Scientist: Which surface of the target does this nanobody cover?

Colleague: Mainly the strands and an adjoining loop of a bacterial HicA family toxin, from a type II toxin-antitoxin system. Every structure and outcome we discuss is computed, so plausible but unconfirmed by measurement.

Scientist: Here is the target: MARLKPLPFREIKRRLELKGFVEASQRGSHVKFIRRSLTSIDTVVVPKKTEVPVGTLRSILSQAHIRPEDWDRLE

And the starting nanobody: QLQLVESGGGLVQPGGSLRLSCEASGFSVSWNDSAWYRQAPGKQRELVAFILEDDKIFYADSVKGRFTISRDNAKNTVYLQMNSLRPEDTAIYYCAKQTDDENLIQRWYWGKGTPVTVSS

Predicted complex (target, then binder):
Amino acid sequence: MARLKPLPFREIKRRLELKGFVEASQRGSHVKFIRRSLTSIDTVVVPKKTEVPVGTLRSILSQAHIRPEDWDRLE
Amino acid sequence: QLQLVESGGGLVQPGGSLRLSCEASGFSVSWNDSAWYRQAPGKQRELVAFILEDDKIFYADSVKGRFTISRDNAKNTVYLQMNSLRPEDTAIYYCAKQTDDENLIQRWYWGKGTPVTVSS
Repeated sequence: MARLKPLPFREIKRRLELKGFVEASQRGSHVKFIRRSLTSIDTVVVPKKTEVPVGTLRSILSQAHIRPEDWDRLE
Repeated sequence: QLQLVESGGGLVQPGGSLRLSCEASGFSVSWNDSAWYRQAPGKQRELVAFILEDDKIFYADSVKGRFTISRDNAKNTVYLQMNSLRPEDTAIYYCAKQTDDENLIQRWYWGKGTPVTVSS
């Protein structure tokens, strides 16, 4: 399992979409993604930046319920 | 002060209808997403309906066609119209509303719940 590294919005979006998220709405420079399950809906907000820092990325993965090892495999 | 107050629950016969209301106060206008969840005894809490800020709506398959979520922004109120009620709809219904902080960390706030019993 590799350490998380800063990523651009485009790569975060690509990986979220591979995990079943879809872009749902945008407010300013922030984009909300959603993913339905049988019993819930996951939501995550991602800033449109050329570099999203690791701290923000950890929050994104937590909100998206994505394990870091599963995230790394999407590279 | 963030508050969610549900009302409209009760006892109803199968095939009946109820309208739940959730009045919100003190919430940020950053994101105005709202949801209804329910929890039956001994079960996990499950999504019933979800409405996004732009009025996109999602329903659990088990309620689609029978339940309708709606919003009245002037009253800061979200509704759940429940028609054709079945005994399996018996649960405590919770309103949930999302806000975020300045760091884009989304937080869900929950009401205390309103019980709905559908008995034959």

Numbering runs sequentially along each chain, without an antibody scheme. To begin, what's the predicted binding outcome of S30E and W31E in CDR1?

Colleague: No meaningful shift. S30 had a backbone hydrogen bond to target R27, and W31 lay against target Q26, R27, K32 and V45. Neither glutamate keeps a lasting contact, so those interactions seem dispensable here. The start remains the current lead.

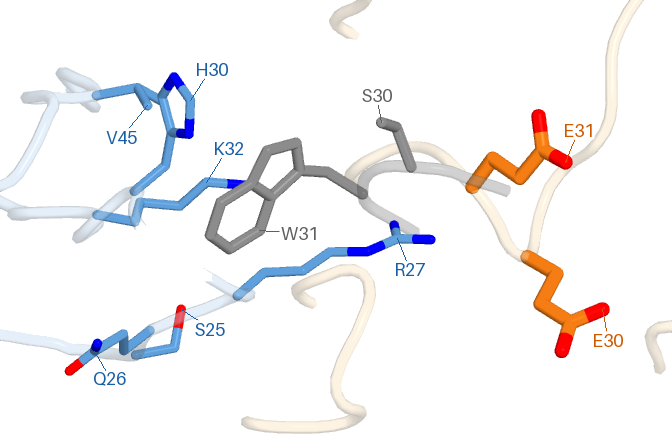
W31E and S30E near target Q26, R27 and K32, with old side chains gray, new ones orange and target residues blue. These views use one predicted model apiece and draw its polar contacts as dashes; some don't hold up in repeat predictions, and the text doesn't count them.

Scientist: Suppose I claim that L52W with Y59E, in CDR2, binds better than the current lead. Do the predictions agree?

Colleague: They disagree; it comes out far worse. L52 rested on target I34, and Y59 made a backbone hydrogen bond to target R36. The variant has no reliable pose, so crowding by tryptophan or loss of the tyrosine ring are only guesses.

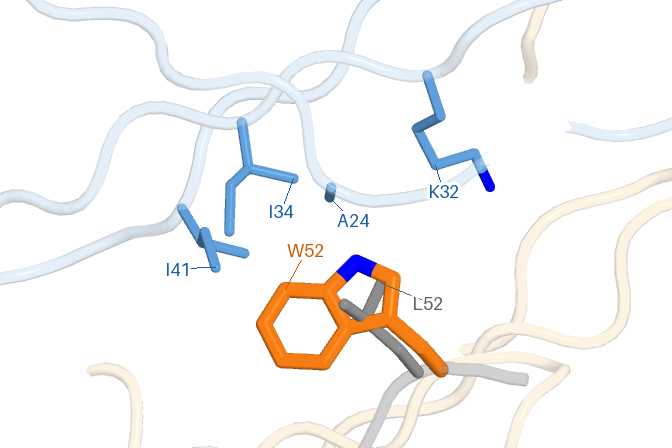
L52W beside target A24, K32, I34 and I41.

Scientist: Is predicted binding preserved, improved or reduced following F50M, K56W, Q98E and L104T?

Colleague: Reduced. F50 touched target I41, L104 touched target H30, K56 hydrogen-bonded to the target's A24 backbone, and Q98 to target K32 and T43. With all four changed and the new placement uncertain, no single mutation takes the blame.

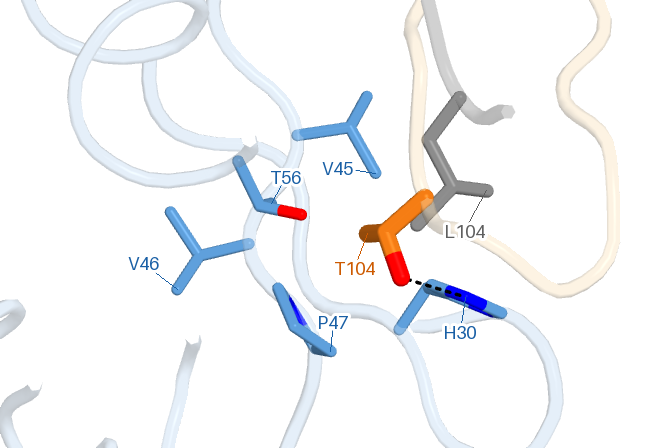
L104T near target H30, V45 and P47.

Scientist: What's the expected effect on binding of E53K and K56R?

Colleague: Little change. Position 53 loses its salt bridge to target R27, and position 56 moves its hydrogen bond from the target's A24 backbone to that of E23. New hydrogen bonds from Y37 to target S40 and Q106 to target K32 may compensate.

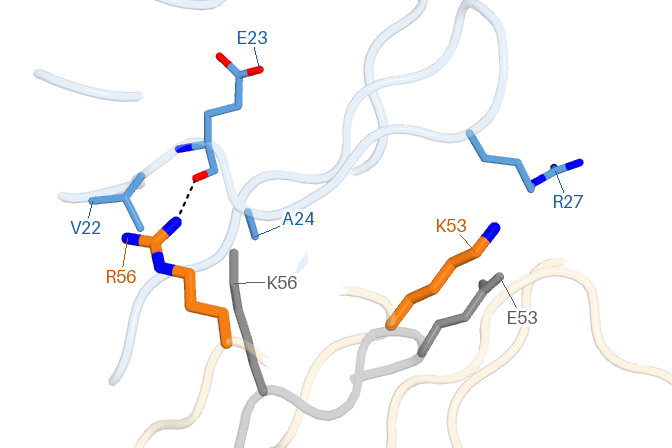
K56R and E53K with target E23, A24 and R27.

Scientist: My claim this round is that S30E with K56D beats the current lead. Agree or disagree?

Colleague: Disagree; predicted binding is worse. The original residues hydrogen-bonded with target R27 and A24, but the variant can't be placed with confidence. S30E was tolerated earlier, alongside a different mutation, which casts suspicion on K56D without isolating it.

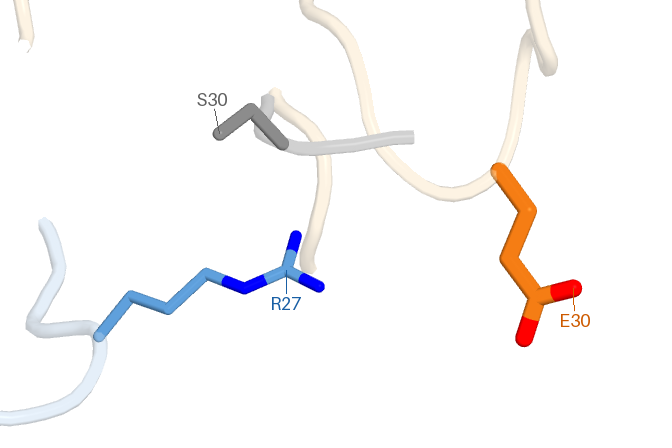
S30E near target R27, with the variant laid onto the earlier design's pose.

Scientist: Do L52F and L104Y preserve, improve or reduce modelled binding?

Colleague: They preserve it. F52 keeps target I34 and adds its A24 and K32. Y104 keeps target H30, adds its V45 and P47, and makes a backbone hydrogen bond to target Q63. Both sites seem to have room for a ring, but the extra contacts bring no clear benefit.

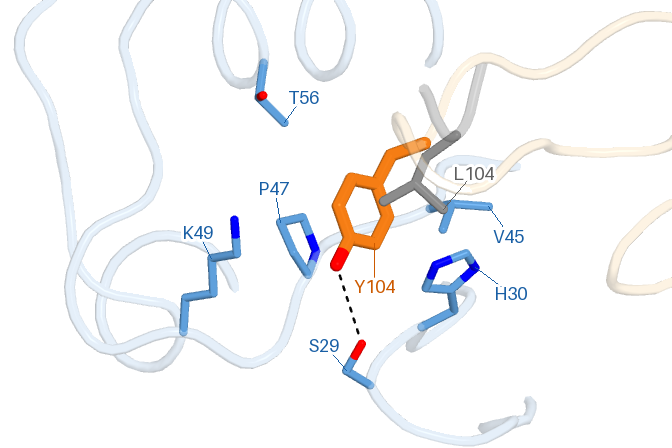
L104Y among target H30, V45 and P47.

Scientist: What do the predictions give for F50I with Y59F?

Colleague: A reduction in binding. F50 lay against target I41, and Y59 had its backbone bond to target R36. No trustworthy pose emerges afterward. Branched isoleucine may cover the strand less well than a flat ring, though the lost tyrosine hydroxyl could also matter.

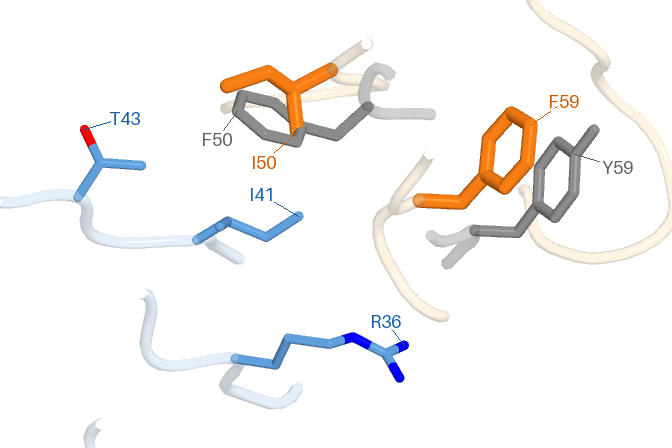
Y59F and F50I with target R36, I41 and T43.

Scientist: Say W31T with D54I makes a better binder than the current lead. Do you agree?

Colleague: No, it's predicted to be about equal. T31 only grazes target R27, giving up the tryptophan's broad contact, and S30 loses its bond to that arginine. Position 54, previously just brushing target A24 and S25, now rests on that serine. Again W31 looks replaceable.

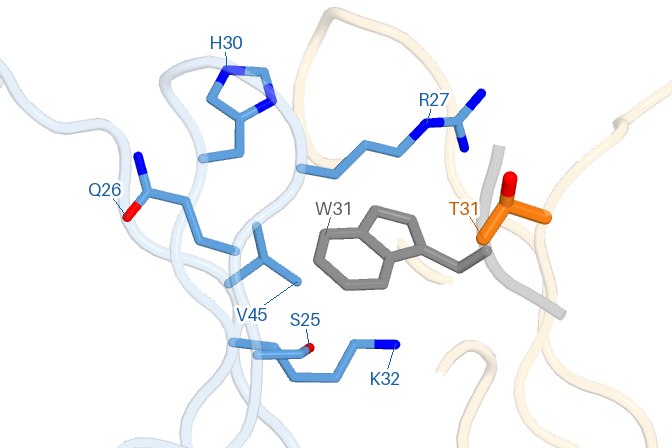
W31T near target Q26, R27, K32 and V45.

Scientist: Following F58T and W108A, is computed binding preserved, improved or reduced?

Colleague: Reduced. F58 covered target I34 and R36, while W108 hardly reached target T43. The new pose is uncertain. Threonine may be too polar for that patch, or W108 may support CDR3 itself.

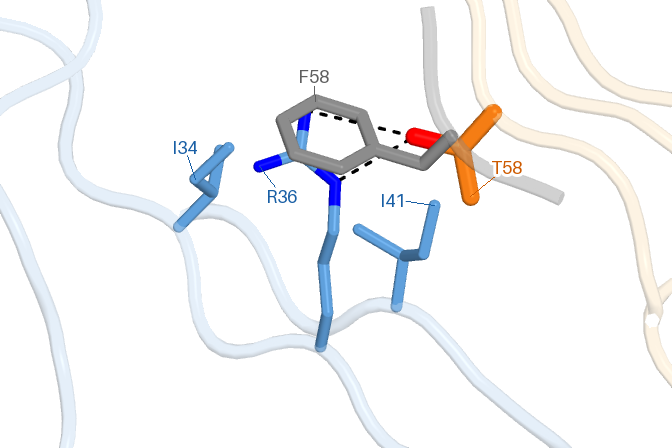
F58T beside target I34, R36 and I41.

Scientist: What's the predicted outcome of E53F and F58W?

Colleague: An improvement, and this becomes the current lead. F53 trades the salt bridge with target R27 for packing against that arginine and target S25, plausibly because a ring can lie along an arginine side chain. W58 keeps target I34 but loses R36. D54 gains a hydrogen bond to target S25, and the L47 backbone bond moves from target T39 to L38. The mutations share the credit.

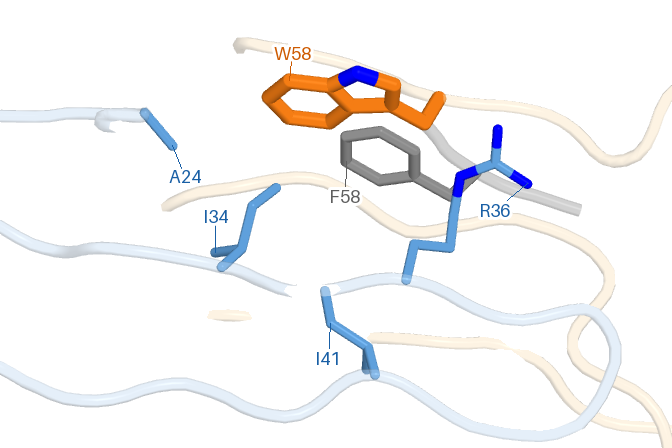
F58W with target A24, I34, R36 and I41.

Scientist: I claim that adding S34M and D101W improves on that lead. Agree or disagree?

Colleague: Agree, it's predicted to bind better, and both carry forward. Position 34 has no stable target contact before or after. D101 had none either, but W101 in CDR3 spreads across target S25, Q26, R27, H30, V31 and K32, while W31 gives up packing on that arginine and lysine. Burying the large ring is a likely explanation, though M34 could help indirectly.

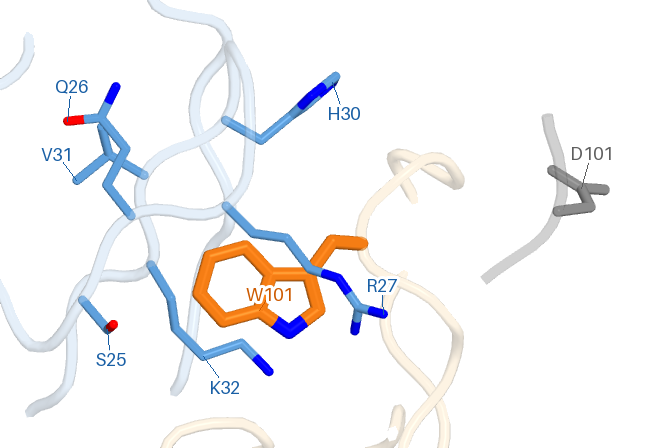
D101W near target Q26, R27, H30 and K32, with the old binder laid onto the new pose.

Scientist: Is binding expected to hold, rise or fall with D33P, F53Y, D100E and L104V?

Colleague: To fall sharply. P33 loses the aspartate's salt bridge to target K32. Y53 still meets target R27, and position 100 still has no steady partner. Position 104 exchanges target T56 and a backbone bond to Q63 for target S59 and I60. I suspect the lost charge pair and proline's rigid backbone, but neither is isolated.

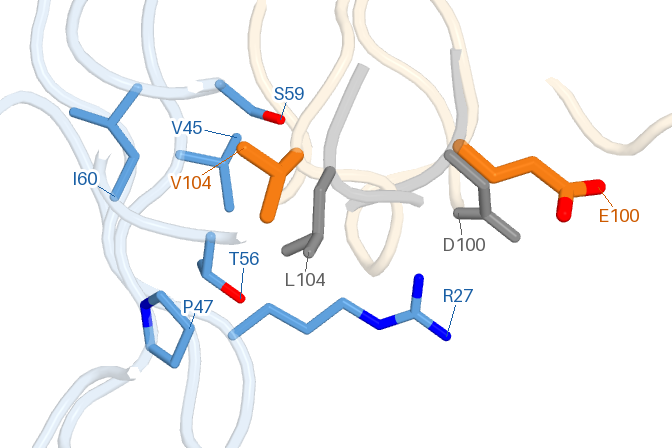
L104V and D100E with target R27, T56, S59 and I60.

Scientist: What happens to modelled binding with W31D and D54N?

Colleague: It drops. D31 keeps the backbone hydrogen bond to target R27 and adds a salt bridge with it, while N54 loses the hydrogen bond to target S25. Perhaps the new charge pair can't repay the loss of that bond and the ring.

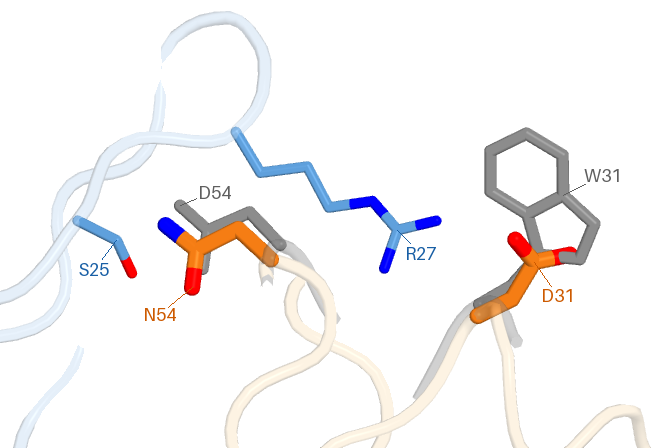
W31D and D54N near target S25 and R27.

Scientist: Then a claim: W31D, D54N, W58V and D100E together outdo the current lead. Agree?

Colleague: Agree; predicted binding is better, and all four enter the current lead. Position 58 moves from target A24 and I34 to target R36 and I41. N54 hydrogen-bonds to the target's A24 backbone, and L52 and K56 close onto that alanine. D31 keeps its backbone bond to target R27, while W101 loses target S25 and Q26. The difference from the previous round is W58V plus D100E. Since E100 has no steady contact, I infer that the smaller valine lets CDR2 settle differently.

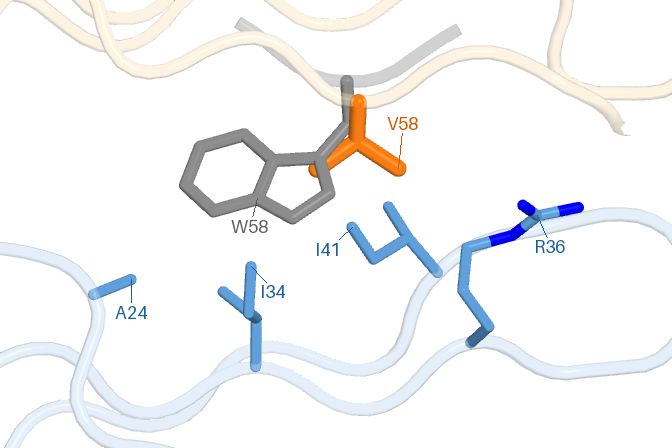
W58V beside target A24, I34, R36 and I41.

Scientist: Is predicted binding preserved, improved or reduced after T99G and L104G?

Colleague: Preserved, so the current lead stays. Position 99 has no lasting contact either way. G104 gives up target V45 and P47 and the backbone bond to target Q63. W101 now reaches target S62 and Q63, which may offset the loss.

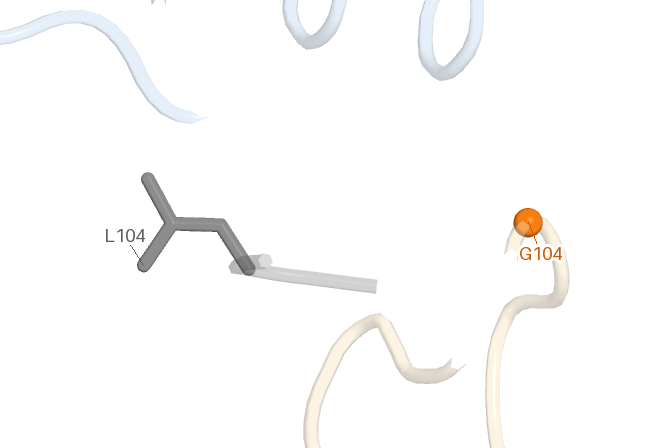
L104G, with the old binder laid onto the new pose and no target residue close enough to draw.

Scientist: What's the computed binding outcome of D31F and F53E?

Colleague: A large reduction. F31 retains the backbone bond to target R27, but E53 replaces the ring's packing on target S25 and R27 with a hydrogen bond to the serine. That fits the earlier gain with F53, although losing D31's charge near the arginine may contribute.

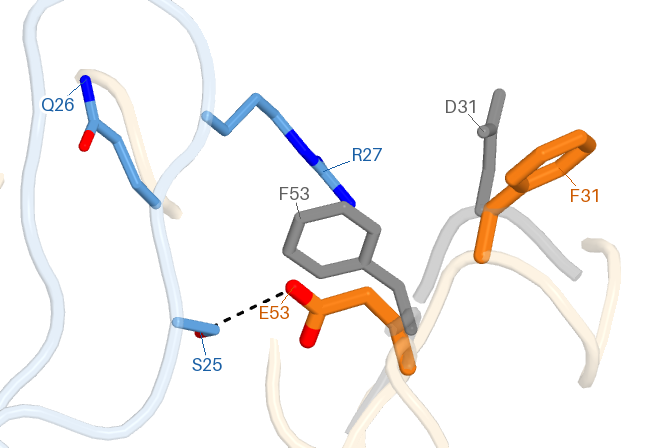
F53E and D31F with target S25, Q26 and R27.

Scientist: Suppose D31K with L52Q is a better binder than the current lead. Do the predictions agree?

Colleague: No, they make it far worse. K31 keeps the backbone bond to target R27 but puts a positive charge near it. Q52 swaps packing on target A24 for a hydrogen bond to target S25, and N54 loses its bond to the alanine. Repulsion and lost nonpolar contact are both plausible causes.

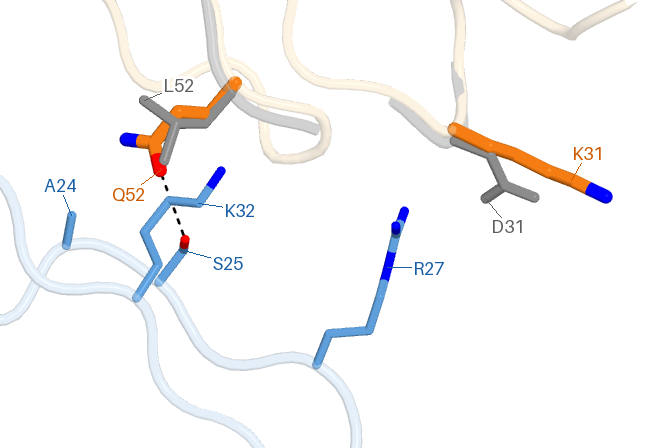
L52Q and D31K near target A24, S25, R27 and K32.

Scientist: Do L52E and I105H preserve, improve or reduce expected binding?

Colleague: They reduce it greatly. E52 leaves target A24, gaining a hydrogen bond to target S25 and a salt bridge with target K32. H105 loses the isoleucine's contact with target Q63 and only skims target G55 and S59. The pose shifts, breaking the bonds from Y37 to target S40 and L47 to target T39. The new polar contacts apparently don't make up for this.

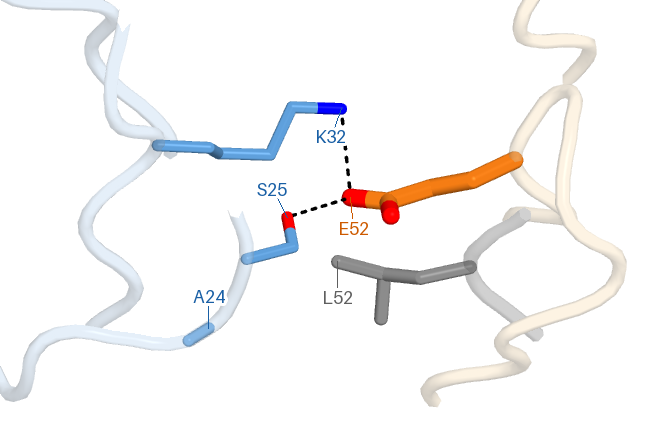
L52E beside target A24, S25 and K32.

Scientist: Which design is best overall?

Colleague: The one carrying W31D, S34M, E53F, D54N, F58V, D100E and D101W relative to the start. It is predicted to bind far better, with a confidently modelled interface.

Its sequence is: QLQLVESGGGLVQPGGSLRLSCEASGFSVSDNDMAWYRQAPGKQRELVAFILFNDKIVYADSVKGRFTISRDNAKNTVYLQMNSLRPEDTAIYYCAKQTEWENLIQRWYWGKGTPVTVSS

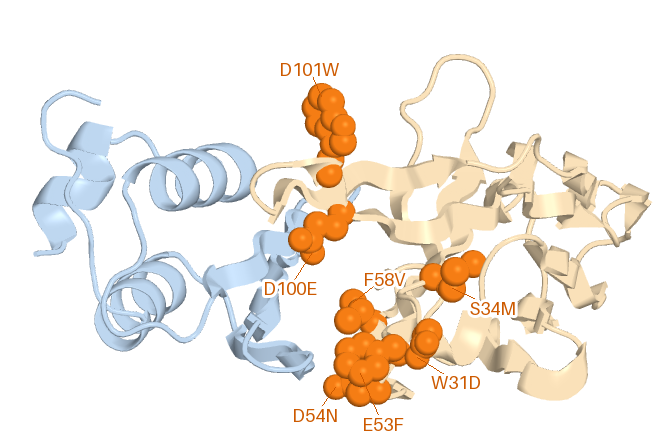
The whole final complex, with the target pale blue, the binder pale orange and side chains that differ from the start as orange spheres.

Scientist: So what does this target want from a binder?

Colleague: The predictions favor a largely nonpolar CDR2 against the strands: F50 on target I41 and T43, leucine at 52 on target A24, phenylalanine at 53 along target S25 and R27, and valine at 58 on target R36 and I41. Phenylalanine is also tolerated at 52.

Around that core, the favored design pairs D33 with target K32, and Q98 and Q106 hydrogen-bond to the same lysine. Framework Y37, E46 and L47 hold the target's T39 and S40 loop, while CDR3 residues 103 to 106 reach its helical S59 and Q63. Tryptophan at 101 accompanies a gain, though its contacts vary between designs. The side chains of W31 and L104 appear more negotiable.

The predictions disfavor variants with glutamine, glutamate or tryptophan at 52, proline at 33, threonine at 58, lysine or phenylalanine at 31, or no ring at 50. Each came with other mutations, so these are cautions rather than rules. Above all, they favor keeping CDR2's nonpolar packing over trading it for another hydrogen bond or salt bridge.